A phenylalanine on a β-strand of Cas2, a bacterial CRISPR-associated endoribonuclease, lies amid the largely nonpolar site examined here. The binder is a helical minibinder of 93 residues. All structures and binding outcomes below are computed rather than measured.

Target sequence: MTCVVAYDIESDAVRTRLAKFLEGQGVRLQKSVFAVDVERHTFKRFLGQIEGITRKTGKVAVFRLCVGCQNNALGVGEGGERFHVF

Starting binder: SSKEAIKSFFEKIKNYLEKLGMADEEIKEIIEKIIKLLEEDDWKKARKESKKLANAIEKIAEKVKDPKKRLILKALYGQVLVLYEMIKKEENS

A model of the two together, with the target as the first chain:
Amino acid sequence: MTCVVAYDIESDAVRTRLAKFLEGQGVRLQKSVFAVDVERHTFKRFLGQIEGITRKTGKVAVFRLCVGCQNNALGVGEGGERFHVF
Amino acid sequence: SSKEAIKSFFEKIKNYLEKLGMADEEIKEIIEKIIKLLEEDDWKKARKESKKLANAIEKIAEKVKDPKKRLILKALYGQVLVLYEMIKKEENS
């Protein structure tokens, strides 16, 4: 399934590390926006990888294009708090 | 089918924008036109109209001051670009 990852990160170091990780996983759509193909059963691991890179810094939103999913949009706020966007 | 899935994702984008208070008449008309064009199997026009939607969302995101809303709009923009590529693939199939 395709996931869209958007981020807003002030730290240049953290932003660069996340961008490099996402470049290795998928394709850049815009400066802070990527598309990544992720299996449904590995989705939580993918979120964990993003969270490990950002380490409570900045905001990340992840949208999954999933027909059968209950929740298609997830976000990580400042301080590492997760929130459901939709 | 691909058509039904793509249509449902555009419906969801409309609903998300409504929840954000950012689904003005122009945006709603663009989305409704995309859905109609997909129903008519006019993949070329649907692709062009979806690019117009992406541009409209991007313009809104540039003006929004709320960082959480701006991030959500960036993600919706990316979602429309993915749907644009899916439509393009159907057009070329």
């Amino acid at each position: 399934m395709t996931c869209v990852v958007a981020y807003d990160i002030e730290s240049d170091a953290v932003r660069t590390r996340l961008a490099k990780f996402l470049e290795g996983q998928g394709v850049r759509l815009q400066k802070s926006v990527f598309a990544v193909d992720v299996e449904r059963h590995t989705f939580k691991r993918f979120l964990g990888q993003i969270e490990g890179i950002t380490r409570k810094t900045g905001k990340v939103a992840v949208f999954r294009l999933c027909v059968g999913c209950q929740n298609n949009a997830l976000g990580v706020g400042e301080g590492g708090e997760r929130f459901h966007v939709f | 089918s691909s058509k039904e899935a793509i249509k449902s994702f555009f419906e969801k984008i409309k609903n998300y924008l409504e929840k954000l208070g950012m689904a003005d008449e122009e945006i709603k008309e663009i989305i409704e036109k995309i859905i109609k064009l997909l129903e008519e199997d006019d993949w070329k026009k649907a692709r062009k109209e979806s690019k117009k939607l992406a541009n409209a969302i991007e313009k809104i995101a540039e003006k929004v001051k709320d960082p959480k809303k701006r991030l959500i709009l960036k993600a919706l923009y990316g979602q429309v670009l993915v749907l644009y590529e899916m439509i393009k693939k159907e057009e070329n199939s």

That phenylalanine is target F63. Binder helix 4 lies across it and the neighbouring strands, helix 1 sits alongside, and helix 3 reaches target Q30. Each step modifies the best design so far and is compared with it.

Step 1 combines Y16L, I30L and E58D. Y16 in helix 1 rests on target F63 and F86, I30 in helix 2 has no stable target contact, and E58 in helix 3 hydrogen-bonds to target Q30. Introducing these replacements is predicted to raise binding, and all are kept. L16 and D58 preserve those contacts, while binder K12 gains target F86, Q79 gains F63 and I72 loses F86. The individual contributions cannot be separated.

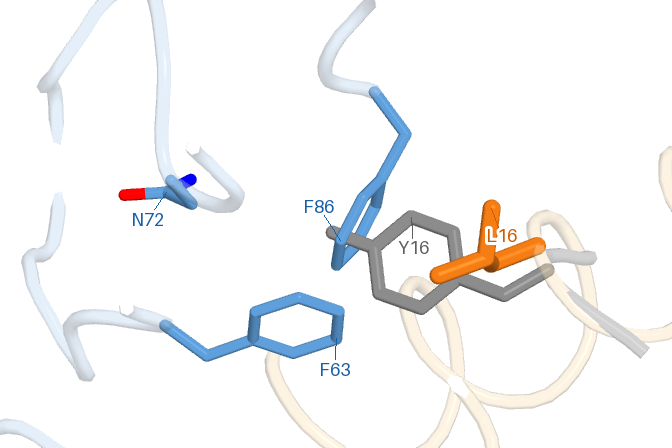
Y16L beside target F63, N72 and F86, with the old side chain gray, the new one orange and target residues blue. In every panel, a dashed line is a polar contact in that particular model; the text counts only contacts that most of the models share.

Step 2 makes K74R in helix 4, where the lysine grazes target A6 and V33. For this variant, predicted affinity declines sharply. Arginine adds only a faint contact with target Y7, so the contacts do not explain the loss.

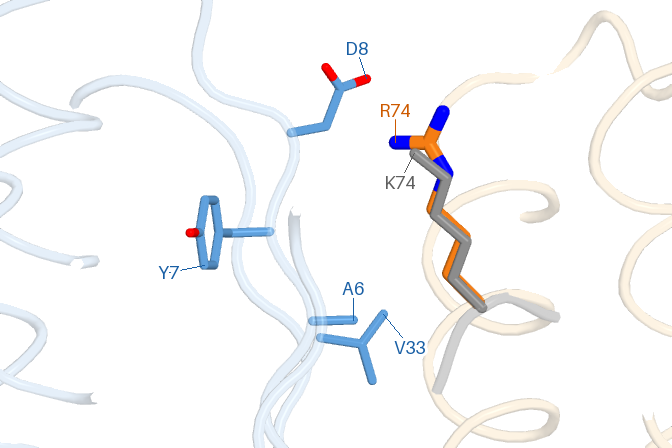
K74R with target A6, Y7, D8 and V33.

Step 3 pairs K12Y with G78V. K12 in helix 1 lies against target F86, and G78 in helix 4 skims target V4, L29 and V33. In the model, the variant seems to bind far less strongly. It has no reliable placement, perhaps because valine needs room that glycine leaves free, though the tyrosine could also be responsible.

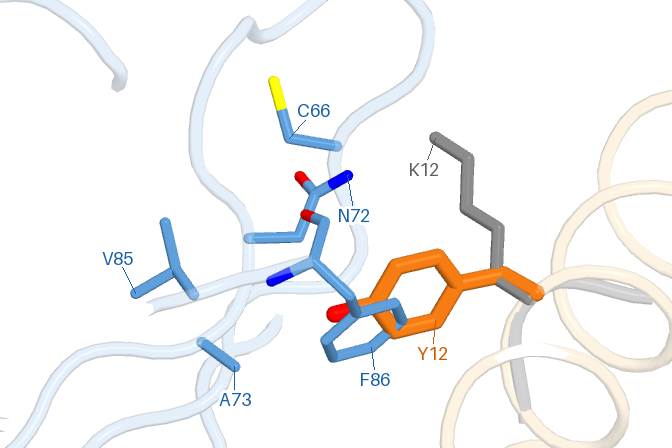
K12Y, laid onto the earlier pose, near target C66, N72 and F86.

Step 4 makes A75Y in helix 4, replacing a methyl group that meets target F63. The predicted outcome is a large loss of binding. No dependable pose emerges, suggesting that the helix sits too close to the sheet to accommodate a ring.

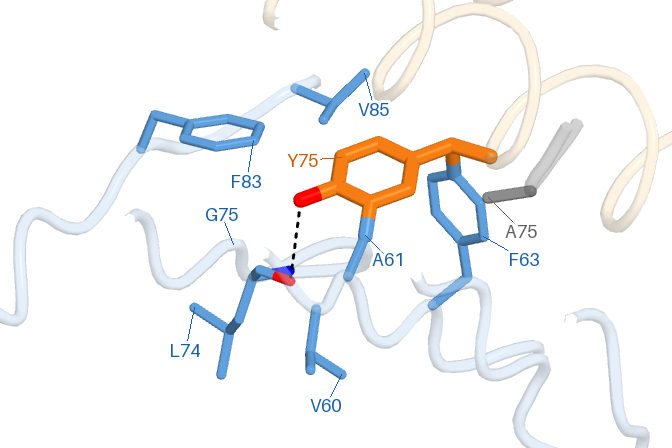
A75Y with target V60, A61 and F63.

Step 5 applies L71E, Y77R and V82A to helix 4. L71 nestles among target A6, Y7, K59, V60 and A61, Y77 rests on target Q30, and V82 meets target T2 and L65. Introducing the three is expected to lower binding greatly. The binder shifts to another pose, with E71 brushing target T2, A82 on target Q70 and R77 without a steady partner. Removing so much nonpolar surface probably destabilizes the original arrangement.

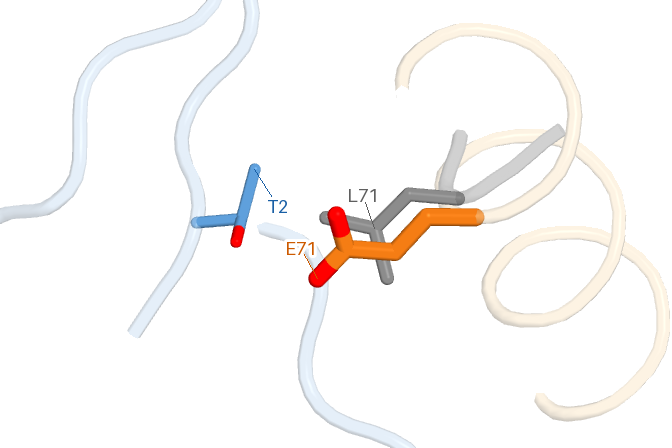
L71E near target T2, with the old binder laid onto the new pose.

Step 6 combines L71R, at the leucine's pocket around target A6 and A61, with A75V, beside target F63. For this variant, computed affinity falls steeply. The model cannot place it confidently, and either a charge in the pocket or added bulk at 75 could be the cause.

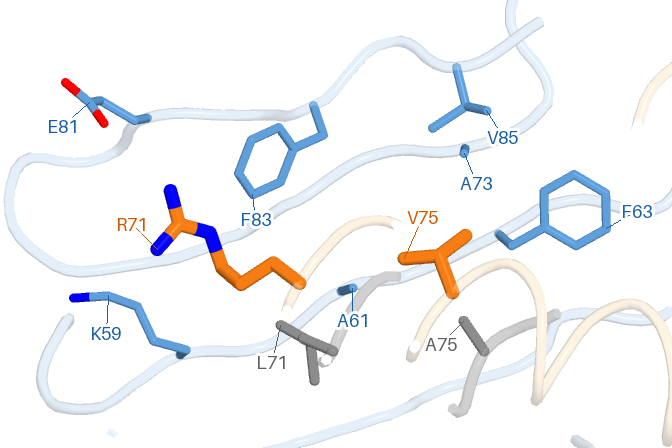
L71R and A75V with target K59, A61 and F63.

Step 7 makes I72G in helix 4, where isoleucine lightly touches target F63 and F83. The variant appears to bind much less strongly in the prediction. G72 only grazes target V85 and F86, and binder K12 loses F86. Glycine removes nonpolar bulk and may also weaken the helix.

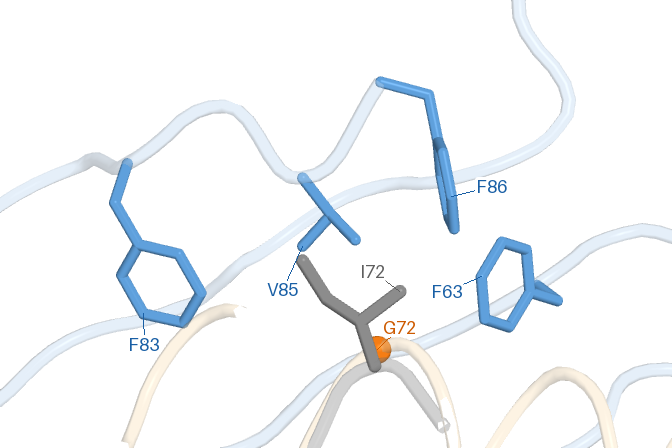
I72G with target F63, F83, V85 and F86.

Step 8 introduces L71V, A75I and L76W, changing the pocket leucine and two helix 4 residues that contact target F63. The modelled result is a large loss of binding. No convincing pose is found. All three remain hydrophobic, so shape probably matters as much as nonpolar character.

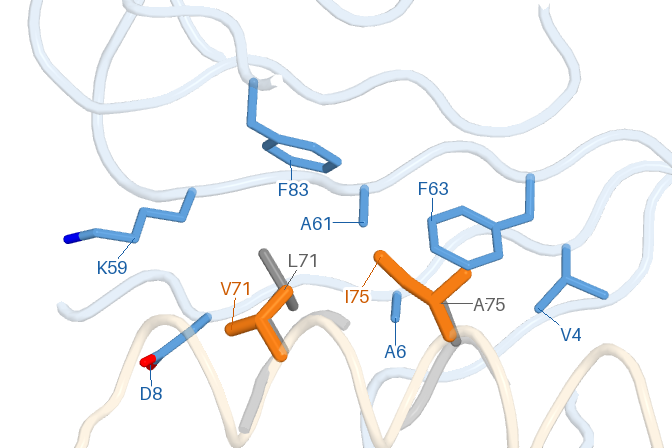
L71V and A75I, laid onto the earlier pose, near target A6, A61 and F63.

Step 9 makes I72N, again replacing the isoleucine near target F63 and F83. Introducing it is predicted to lower binding substantially. The asparagine brushes target H84 and V85, and binder L16 and L76 both lose target F63. Together with I72G, this suggests that isoleucine supports the surrounding packing despite its light contacts.

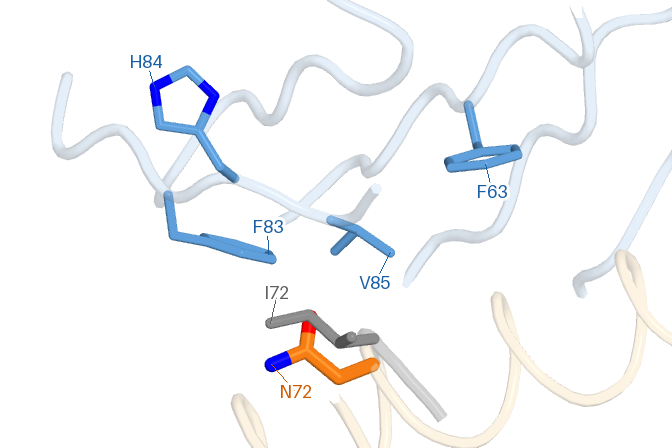
I72N with target F63, F83, H84 and V85.

Step 10 combines A5V, D58E and L76I. A5 in helix 1 grazes target V67, D58 hydrogen-bonds to target Q30, and L76 lies on target F63. For this variant, predicted affinity drops markedly. Yet E58 and I76 keep their partners, V5 packs against V67, binder R70 forms a salt bridge with target D8, and Y77 hydrogen-bonds to Q30. These contacts do not account for the decline.

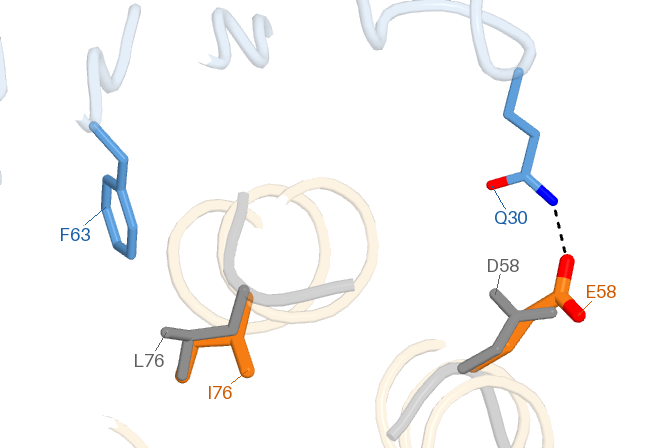
L76I and D58E with target F63 and Q30.

Step 11 makes F9Y, Y77Q and L83E. F9 in helix 1 covers target L65, C66 and V67, Y77 rests on target Q30, and L83 in helix 4 skims target L65. The modelled variant seems to bind far more weakly. Y9 hydrogen-bonds to the L65 backbone and Q77 to Q30, but E83 has no steady partner. Binder D58 loses its hydrogen bond, V82 loses target L65 and K12 loses target F86. The new polar contacts may not repay the lost interactions.

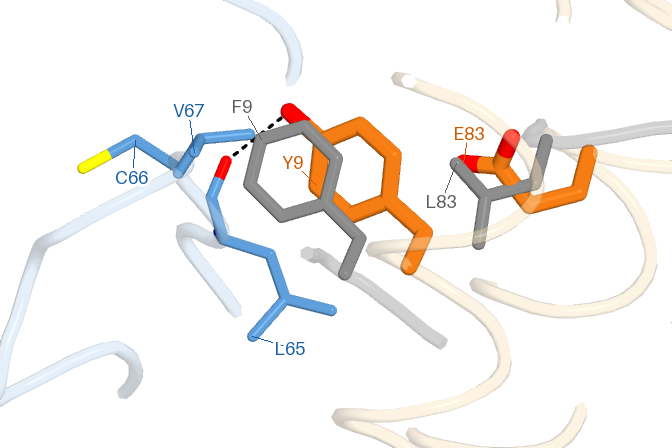
F9Y and L83E with target L65, C66 and V67.

Step 12 makes Q79S in helix 4, where glutamine lies against target F63 and L65. The predicted outcome is an improvement in binding, and S79 is carried forward. Serine still meets F63. Binder I13 gains F63 and K12 moves from target F86 to hydrogen-bond with target N72, while K68 loses target F83 and A75 loosens against F63. A shorter side chain plausibly lets the helices settle without burying an amide.

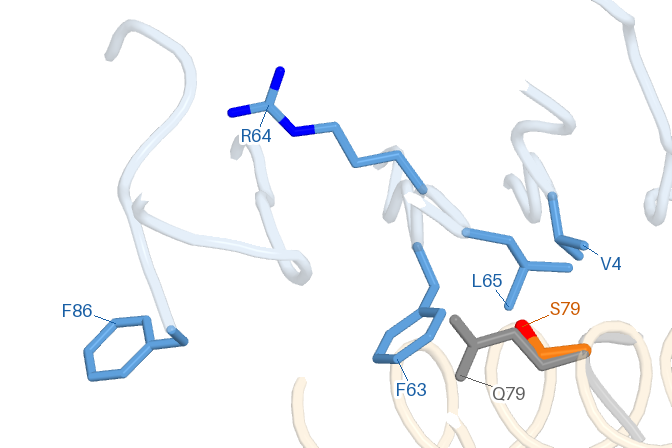
Q79S with target V4, F63 and L65.

Step 13 pairs G78E, facing target V4, L29 and V33, with L83F, at the edge of target L65. Introducing both is expected to lower binding severely. The pose becomes uncertain. As with G78V, crowding at 78 is plausible, although neither replacement is tested alone.

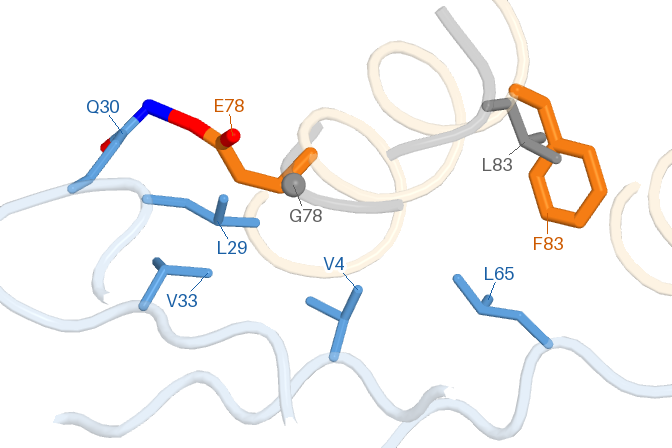
G78E and L83F with target V4, L29, V33 and L65.

Step 14 makes I13Y in helix 1, where isoleucine contacts target F63. For this variant, computed affinity holds about steady, and I13 is retained. Tyrosine also meets F63. Binder L16 and I72 gain target V85 and R70 pairs with target D8, while K12 loses target N72 and S79 loses F63. The gains and losses may roughly cancel.

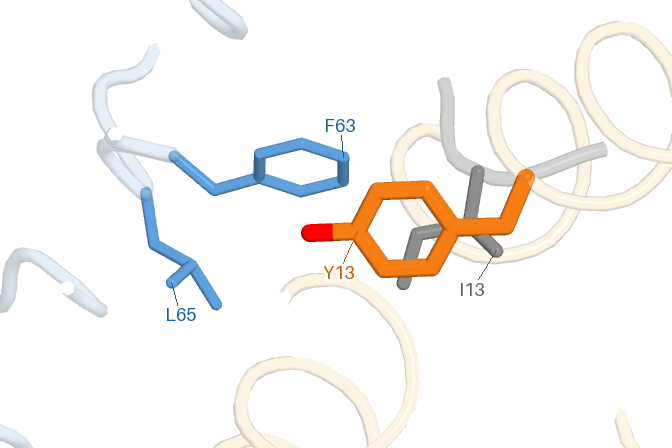
I13Y with target F63 and L65.

Step 15 combines I13E, L16Y and L71Q. I13 and L16 share target F63, L16 also meets target F86, and L71 fills its pocket. In the prediction, this variant binds much less strongly. Q71 keeps the pocket contacts and hydrogen-bonds to the target A6 backbone, and Y16 adds target N71. However, E13 scarcely reaches F63, and K12 loses target N72. Desolvating polar groups at 13 and 71 may be costly.

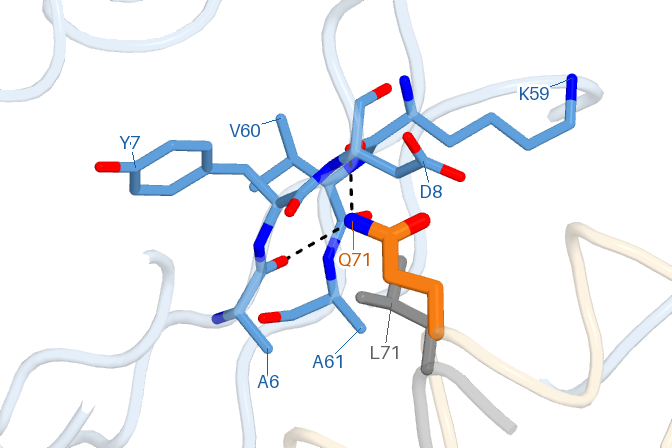
L71Q with target A6, Y7, K59, V60 and A61.

Step 16 makes K12L, replacing the lysine that packs against and hydrogen-bonds to target N72. The computed outcome is a loss of binding. Leucine only brushes target F63, C66 and N72. This loop edge may suit a long, flexible donor, although step 14 shows that the N72 bond itself is dispensable.

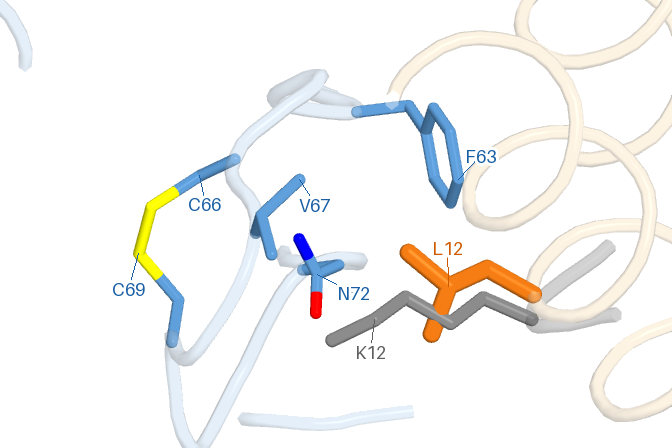
K12L with target F63, C66 and N72.

Step 17 pairs L71W, in the pocket, with Y77N, beside target Q30. Introducing them is predicted to lower binding considerably. W71 retains target K59, V60 and A61 but loses A6 and Y7, while N77 hydrogen-bonds to Q30 and binder L81 packs against it. The indole may be too large to seat fully, and the missing tyrosine ring may also matter.

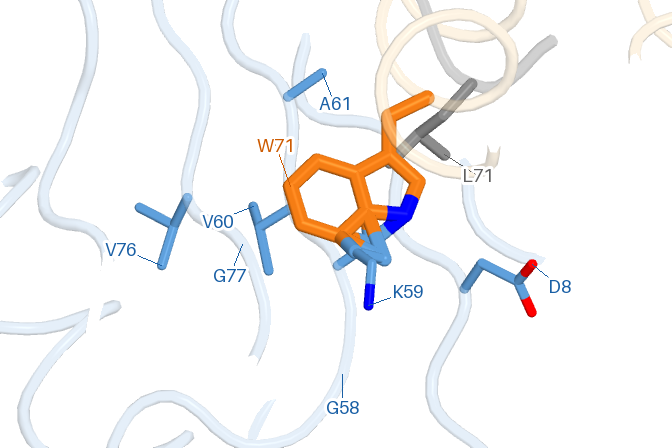
L71W with target K59, V60 and A61.

Step 18 combines L16H and A75G. L16 rests on target F63 and F86, and A75 now lightly touches target V4, A6, A61 and F63. For this variant, predicted affinity improves, and both replacements are kept. H16 hydrogen-bonds to the backbone of target G75 and packs against target V76 and F86, while binder G75 stays near the sheet. Binder A5 gains target V67, and S79 and L83 gain target L65, whereas F9 loses V67 and K12 loses N72. Histidine may secure the loop while glycine permits a closer approach, but neither effect is isolated.

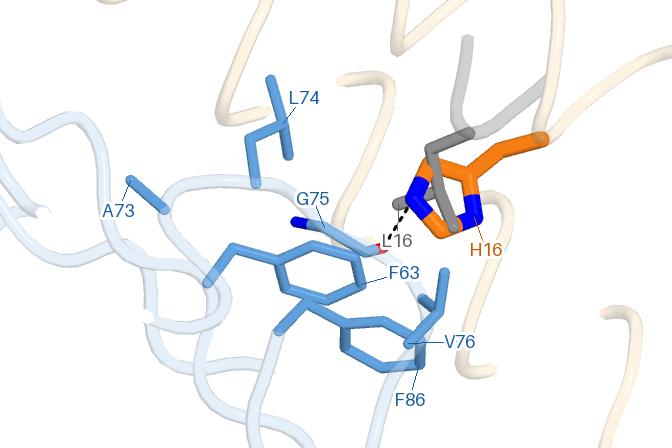
L16H with target F63, G75, V76 and F86.

This variant is the best overall, with a confidently modelled interface and far stronger predicted binding than the start. It carries Y16H, I30L, E58D, A75G and Q79S.

Final binder: SSKEAIKSFFEKIKNHLEKLGMADEEIKELIEKIIKLLEEDDWKKARKESKKLANAIDKIAEKVKDPKKRLILKGLYGSVLVLYEMIKKEENS

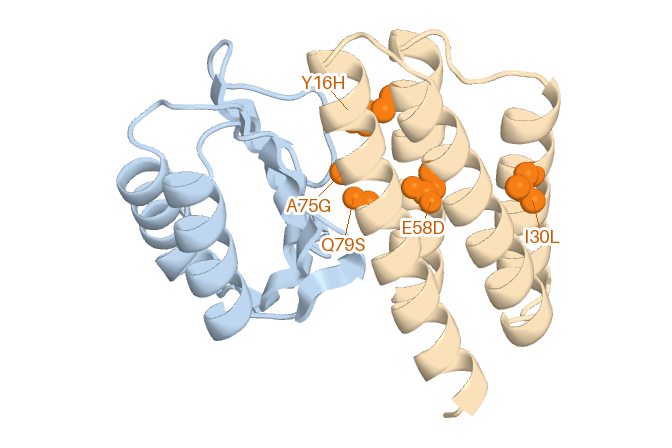
The final complex, with the target pale blue, the binder pale orange and side chains that differ from the start as orange spheres.

For this target, the predictions favor a helix that lies close against the sheet. Binder L71 fills the pocket around target A6 and A61, I72 and L76 cover target F63, L81 meets target L29, and V82 and L83 meet target L65. Between these nonpolar residues, small ones are preferred: glycine at 75 and 78, and serine at 79. Binder K74 lies on target V33, while D58 and Y77 engage target Q30.

Along the target's loop, the predictions favor nonpolar side chains at binder 9 and 13, which pack on target L74 in the final design. They also favor donors at 12 and 16, where lysine and histidine bond to the backbone of target A73 and G75.

The modelled losses argue against bulk at 75, glycine or asparagine at 72, arginine at 74 and leucine at 12. Replacing L71, Y77 or G78 also looks unfavorable, though that evidence comes only from combined replacements. Added hydrogen bonds or salt bridges do not by themselves ensure stronger predicted binding.